The binder covered a largely hydrophobic, mostly helical surface of KCP2, a subunit of dolichyl-diphosphooligosaccharide--protein glycosyltransferase from Suessiales. The starting design was a 64-residue minibinder with two helices joined by a loop. All structures and binding outcomes described here were computed, and none was measured.

Target sequence: MAHMAILDKCIAAMSGTTEQQVSVGCAAMTLFAGVAHLAQGLLAPSTCKATLNLAPWFMACAGLWMIGSGALFLHDELLGFPFMAASMGGAAATAALSPAKPGALFSSATLAAIAYVAYTTKSLPLTETWYIGLSAGMWVFGIFGRVLLGGSTDDEKKAV

Starting binder sequence: MSIEELIEKFAEDFLKVKEEAVEKAAKKLSGDDAKKLIFLHNFYTALDKFGFSIILFVVRKIKQ

Predicted starting complex, target first:
Amino acid sequence: MAHMAILDKCIAAMSGTTEQQVSVGCAAMTLFAGVAHLAQGLLAPSTCKATLNLAPWFMACAGLWMIGSGALFLHDELLGFPFMAASMGGAAATAALSPAKPGALFSSATLAAIAYVAYTTKSLPLTETWYIGLSAGMWVFGIFGRVLLGGSTDDEKKAV
Amino acid sequence: MSIEELIEKFAEDFLKVKEEAVEKAAKKLSGDDAKKLIFLHNFYTALDKFGFSIILFVVRKIKQ
């Protein structure tokens, strides 16, 4: 079962190097933040607009993406890292368009921490141009997803 | 001022800005929605603090 494989990865990380614990910690943080985003969009939609200028449907979809990217990274780091990059790009754009603008630096630093660990442990092909291009493209995709689809104008926010 | 101290101050300022935004938004919401927002804020704050711990750890490893 896929959830058993993820559990096995978490258990193995508890006995692994500190660098592996950092990588698993970042993925778990993204996954749990994703659950909170999903719950917020579905169960507290008024709070999405009030704090983040986000449409509730986009908050929930971003939550699903974050859950999926975190879980996928725990399952298969090679496949999951570009999806994590998209999550971090979307988070950076969301923060930049909110009162909590320093959050854009925080999400970027989180991605950089994952990349540093993956580089030093040789777990991802971060010297390969195709993989760097894919990951950067996914990061840009996350940014544009938020900018073009996820926000609402102040008029839309106020109309609700 | 060391890089670690800069990151810690950034974290303090970031969390302060978020708390002020949440406080302002909570005043505009119904009692039930305000409670939901405060619960979510506490959960996000715990995740943010954990994330800053990871960032500081990585910075210390780079400096070694």

Each mutant was built from and compared with the reference, the best design up to that point, beginning with the starting sequence. Mutations always refer to binder residues.

L15->F left predicted binding essentially unchanged. Neither leucine nor phenylalanine at this helix 1 position made steady contact with the target, so the ring apparently had nothing to add. The starting design remained the reference.

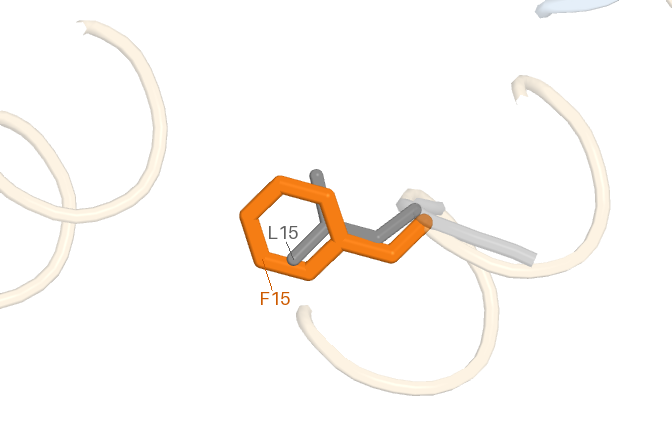
L15->F, with no target residue near enough to draw; close-ups show the old side chain in gray, the new one in orange and target residues in blue. These views use one predicted model apiece and draw its polar contacts as dashes; the discussion ignores those that don't recur across predictions.

A21->F + Y44->L + D48->L was predicted to impair binding severely and was discarded. In the reference, A21 in helix 1 touched target P99, while in helix 2, D48 lay against target F106 and Y44 hydrogen-bonded to target A36, H37 and Q40. Leucine cannot form those side-chain bonds, but the mutant could not be placed reliably on the target, leaving each mutation's effect unknown.

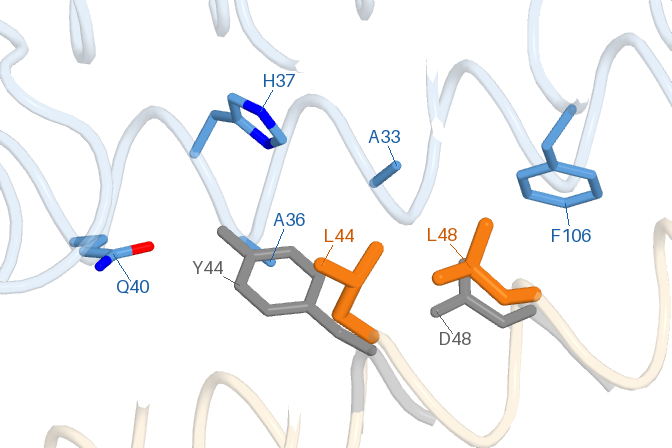
Y44->L and D48->L laid onto the earlier design's pose, with target A33, A36, H37, Q40 and F106.

With D13->E + A21->I, predicted affinity was higher, and this mutant became the reference. Position 13 had no steady target contact with either acid. I21 kept alanine's contact with target P99 and also reached T51 and A100, suggesting that the branched side chain filled available space. Binder L40 gained target A36, while binder V17 lost A100. Isoleucine was the likelier contributor, although the mutations were not tested separately.

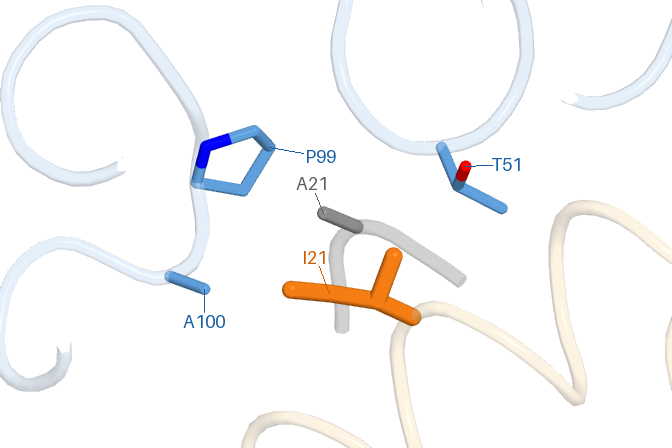
A21->I beside target T51, P99 and A100.

I54->V improved predicted binding and was carried forward. In helix 2, isoleucine had rested against target V22, G25 and C26; valine retained V22 and C26. Meanwhile binder L47 and F50 picked up target M29, and binder L29 picked up target A50. Removing a little bulk opposite this flat patch may have let the binder settle closer.

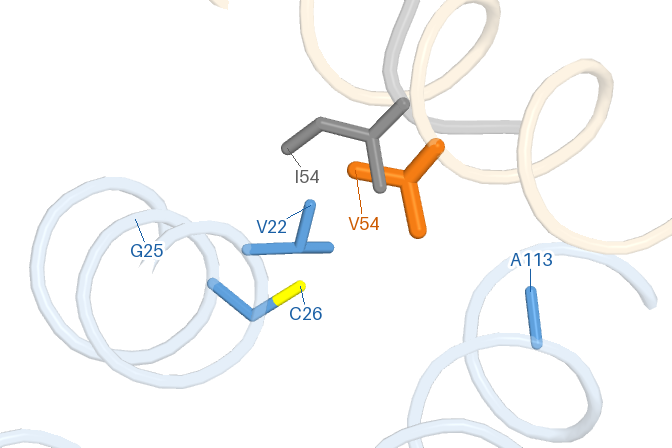
I54->V with target V22, G25, C26 and A113.

K18->T + F52->E underperformed badly in silico and was rejected. T18 in helix 1 sat against target A100, which lysine had only grazed, but E52 in helix 2 lost phenylalanine's contact with target F106. The binder shifted, and its F10 left target P102, L105 and F106. A carboxylate is a poor partner for an aromatic ring, which may explain the disruption, though threonine could have contributed.

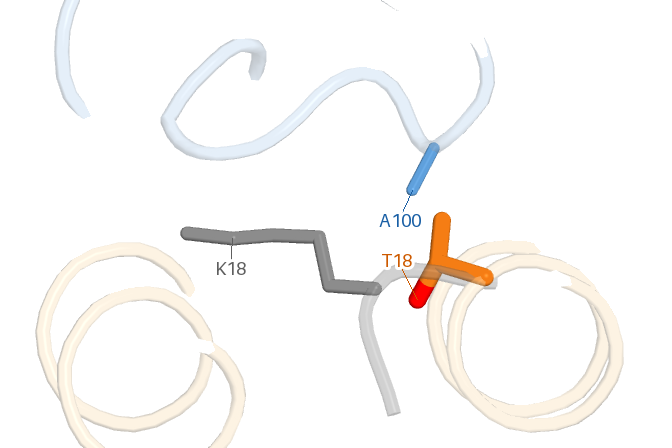
K18->T next to target A100.

Predicted binding was much weaker for L37->F + L40->M, so the reference stood. These helix 2 leucines had covered target T47 and T51, and A36 and Q40, respectively. No trustworthy arrangement of the complex emerged for the mutant. Crowding by the ring or the longer methionine was possible, but no contacts were available to show it.

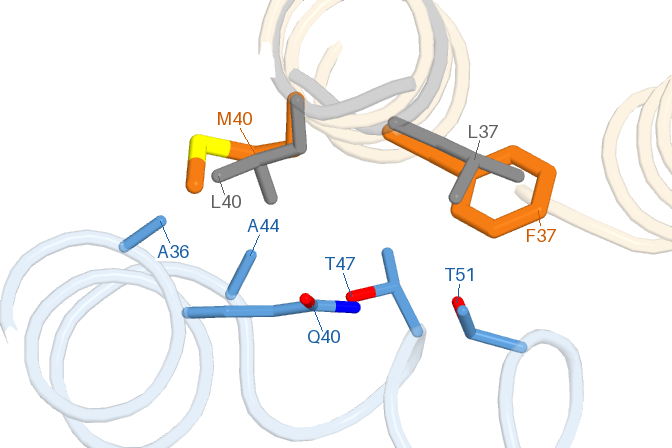
L37->F and L40->M with target A36, Q40, A44, T47 and T51.

F14->Y + V17->M + H41->N made no appreciable difference to predicted affinity and was not adopted. Y14 in helix 1 met the same target residues as phenylalanine, P102, G103 and F106. M17 extended valine's contact with target A100 to P102, and position 41 stayed off the interface. Binder K61 gained target Y116, but binder I21 lost T51 and L40 lost A36, so the changes may have cancelled.

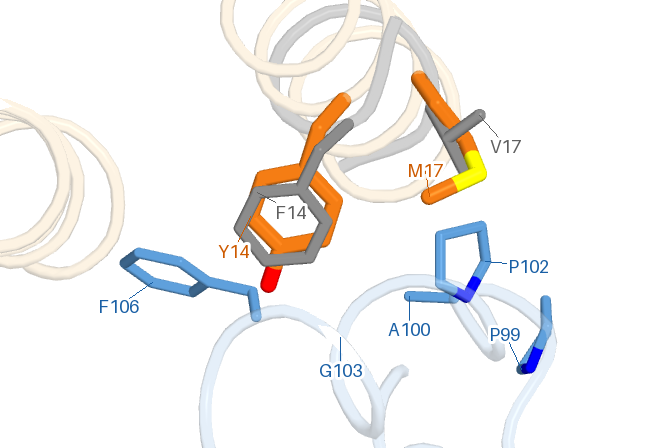
F14->Y and V17->M against target P99, A100, P102, G103 and F106.

For F43->Y + Y44->W, predicted binding was sharply reduced, and neither mutation was kept. In helix 2, Y43 preserved contact with target F32 and A36 and added a hydrogen bond to the F32 backbone. W44 reached target A33 and still bonded to Q40, but lacked tyrosine's bonds to the H37 side chain and the backbone of A36 and H37. The indole probably could not reproduce the hydroxyl's geometry, although a cost from Y43 was not excluded.

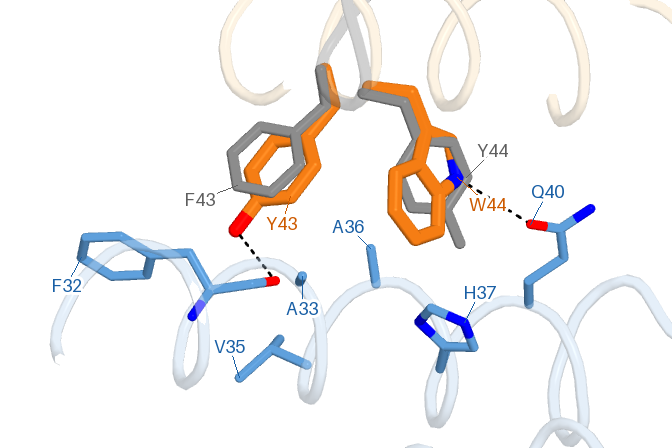
F43->Y and Y44->W with target F32, A33, V35, A36, H37 and Q40.

K36->V + Y44->L + I55->V gave far lower predicted affinity and was dropped. V36 still touched target A44 but lost lysine's hydrogen bond to the L43 backbone. L44 lay against target A33, A36 and H37 without hydrogen bonding, and V55 kept target A109 while giving up F106 and T110. Binder A25 and L29 also lost their contacts around target A50. With polar bonds and packing removed together along helix 2, no single cause could be assigned.

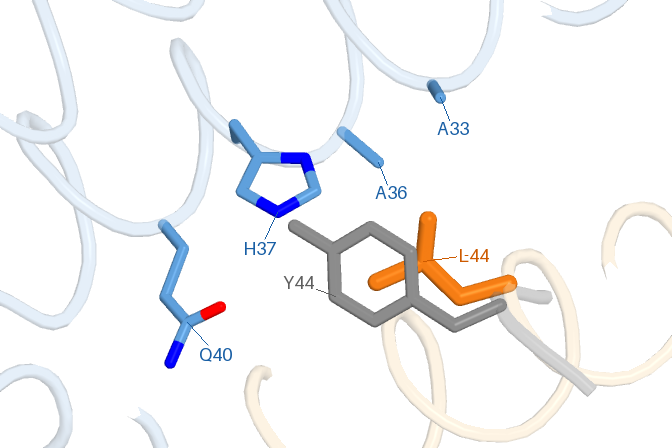
Y44->L facing target A33, A36, H37 and Q40.

A25->G + L37->M + F52->L weakened predicted binding, leaving the reference in place. M37 retained target T47 and T51, and L52 retained target F106, but G25 scarcely reached target A50, which alanine had contacted. Binder L40 also lost target A36. Glycine removes a methyl group and tends to destabilize helices, making it a plausible but unproven cause.

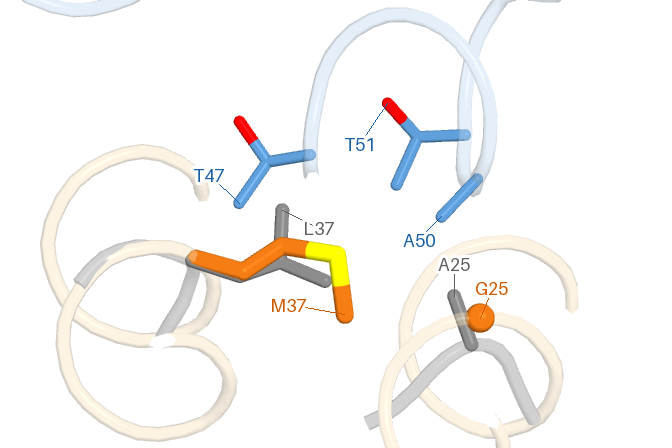
A25->G and L37->M near target T47, A50 and T51.

L29->S + I55->M + K61->H was predicted to impair binding greatly and was set aside. Leucine in the binder's loop had covered target S46 and A50, whereas serine only brushed S46 and T47. M55 kept target F106 and A109 but lost T110. Near the end of helix 2, H61 touched target Y116 and replaced lysine's salt bridge to target E19 with a hydrogen bond. Binder V54, F57 and V58 also lost contacts, suggesting a looser fit at both ends.

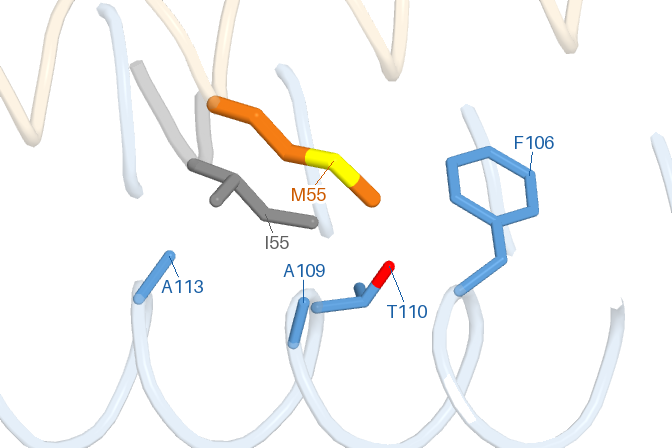
I55->M with target F106, A109, T110 and A113.

Y44->F + F52->Y underperformed the reference by a wide margin in silico and was not retained. F44 lay against target A33, A36 and H37 but, lacking the hydroxyl, formed no hydrogen bonds. Y52 lost steady contact with target F106. The hydroxyl thus appeared useful at position 44 and unwelcome at 52, although this pairing could not separate the effects.

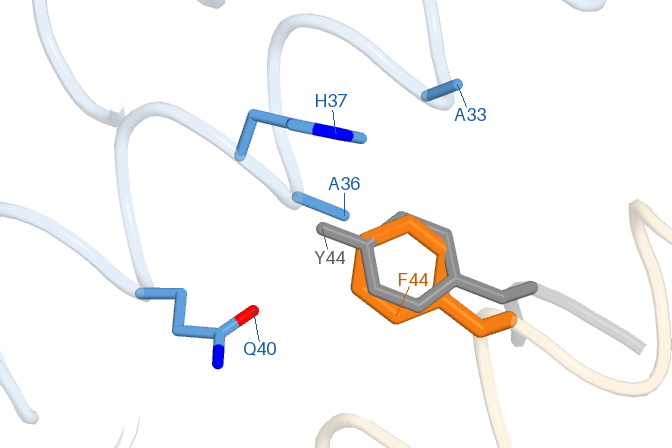
Y44->F beside target A33, A36, H37 and Q40.

Predicted binding was stronger with L15->F + V17->M + D33->Q, which became the new reference. F15 again stayed off the target, and M17 again spanned target A100 and P102. At the start of helix 2, aspartate had hydrogen-bonded to target S46; the longer, neutral glutamine bonded to the backbone of L43 and S46 and nestled against A44 and S46. Binder F10 lost target F106. Because the other mutations had appeared in neutral mutants, Q33 was the likeliest source of the gain, though it was never tested alone.

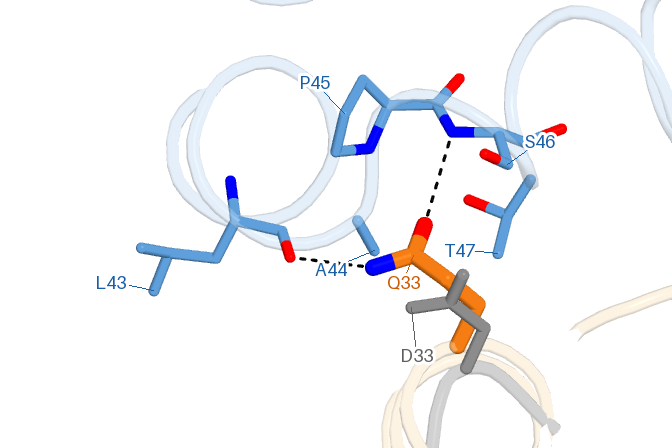
D33->Q with target L43, A44, P45, S46 and T47.

K18->R + L29->Q + F50->Q lowered predicted affinity substantially and was rejected. R18 lost lysine's marginal contact with target A100. Q29 hydrogen-bonded to target S46 and still touched T47, but gave up A50. In helix 2, phenylalanine had spread over target G25, C26 and M29, whereas Q50 met only M29. The new polar bond apparently could not compensate for the lost hydrophobic coverage.

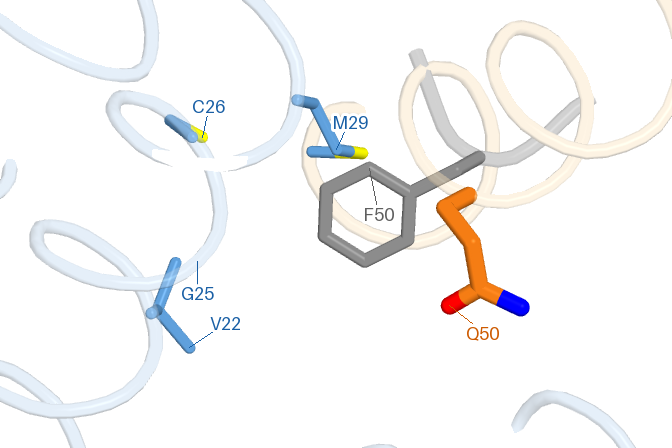
F50->Q opposite target V22, G25, C26 and M29.

Q33->D + V54->L + F57->Y reduced predicted binding, and the reference was kept. D33 bonded to target S46 but lost glutamine's contacts with L43 and A44. L54 added target G25, while binder L47 lost M29 and F50 lost C26, consistent with extra bulk holding the helix away. Y57 hydrogen-bonded to target T18 but gave up E19 and V117. Any of these could have contributed.

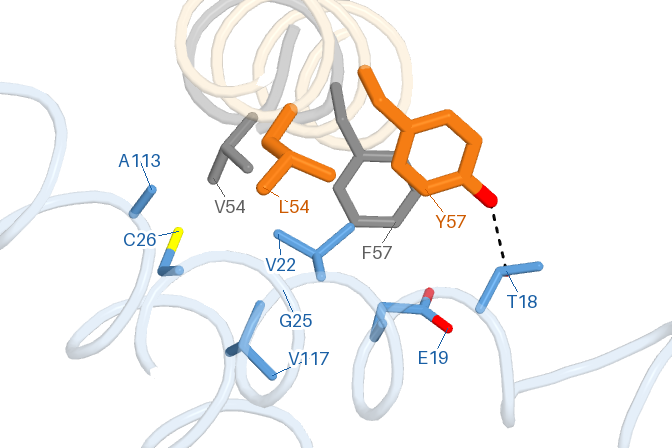
V54->L and F57->Y with target T18, E19, V22, G25, C26, A113 and V117.

F10->H was predicted to impair binding and was not carried forward. Phenylalanine in helix 1 had rested on target P102 and L105, whereas histidine made no steady contact. The smaller, more polar ring seemed poorly suited to this nonpolar patch.

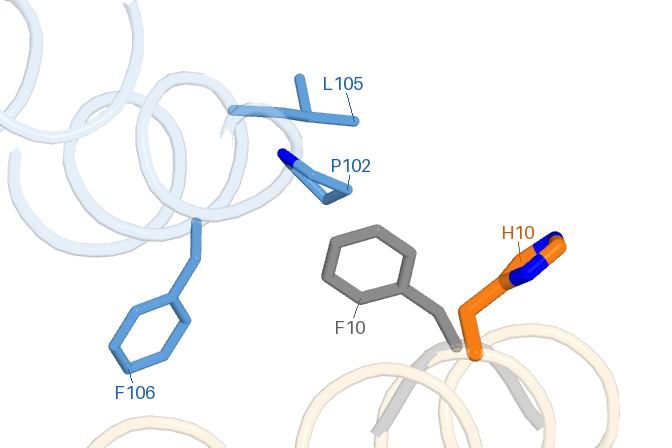
F10->H near target P102, L105 and F106.

After F57->M, predicted binding was about the same, so phenylalanine stayed. Its ring had contacted target T18, E19, V22 and V117; methionine touched T18 and Q21 instead. Binder V58 gained target V22, while L47, F50 and V54 lost contacts. The contacts did not explain why these losses were tolerated.

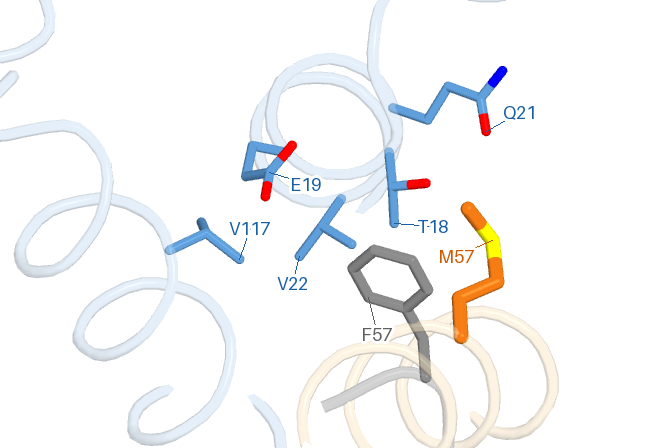
F57->M with target T18, E19, Q21, V22 and V117.

The best design overall carried D13->E + L15->F + V17->M + A21->I + D33->Q + I54->V. It far outperformed the starting design in silico, and its interface was predicted with confidence.

Final binder sequence: MSIEELIEKFAEEFFKMKEEIVEKAAKKLSGDQAKKLIFLHNFYTALDKFGFSVILFVVRKIKQ

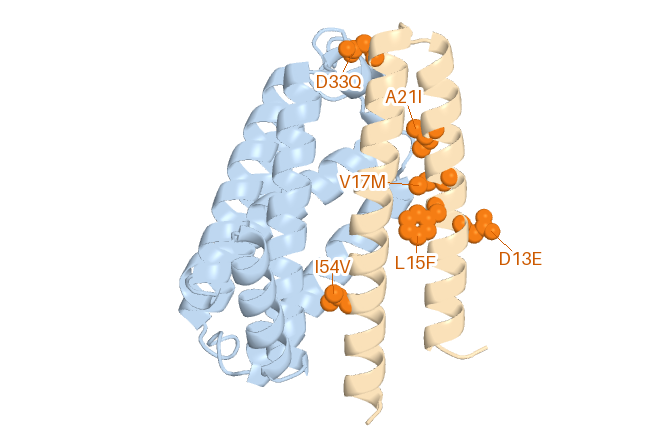
The final complex, with the target in pale blue, the binder in pale orange and side chains that differ from the start as orange spheres.

The predictions favored broad hydrophobic coverage of this target, secured by well-placed polar groups. On binder helix 1, this meant phenylalanine at 10 against target P102 and L105, an aromatic ring at 14 against F106, and isoleucine at 21 among T51, P99 and A100. Leucine at 29 in the loop covered target A50. On helix 2, the favored arrangement had leucines at 37 and 40, phenylalanines at 43, 50 and 52, a compact valine at 54 over target V22 and C26, and isoleucine at 55 against F106, A109 and T110. Position 57 tolerated methionine.

The favored polar groups on the binder were Y44, bonding to target A36, H37 and Q40; Q33 and K36, reaching the backbone around target L43; and K61, pairing with target E19. Every mutant that replaced Y44 fared far worse in the predictions, although each carried other mutations. The predictions likewise argued against polar residues at 10, 29, 50 and 52, glycine at 25 and extra bulk at 54, with the evidence clearest at 10 and 54, where mutations were tested singly.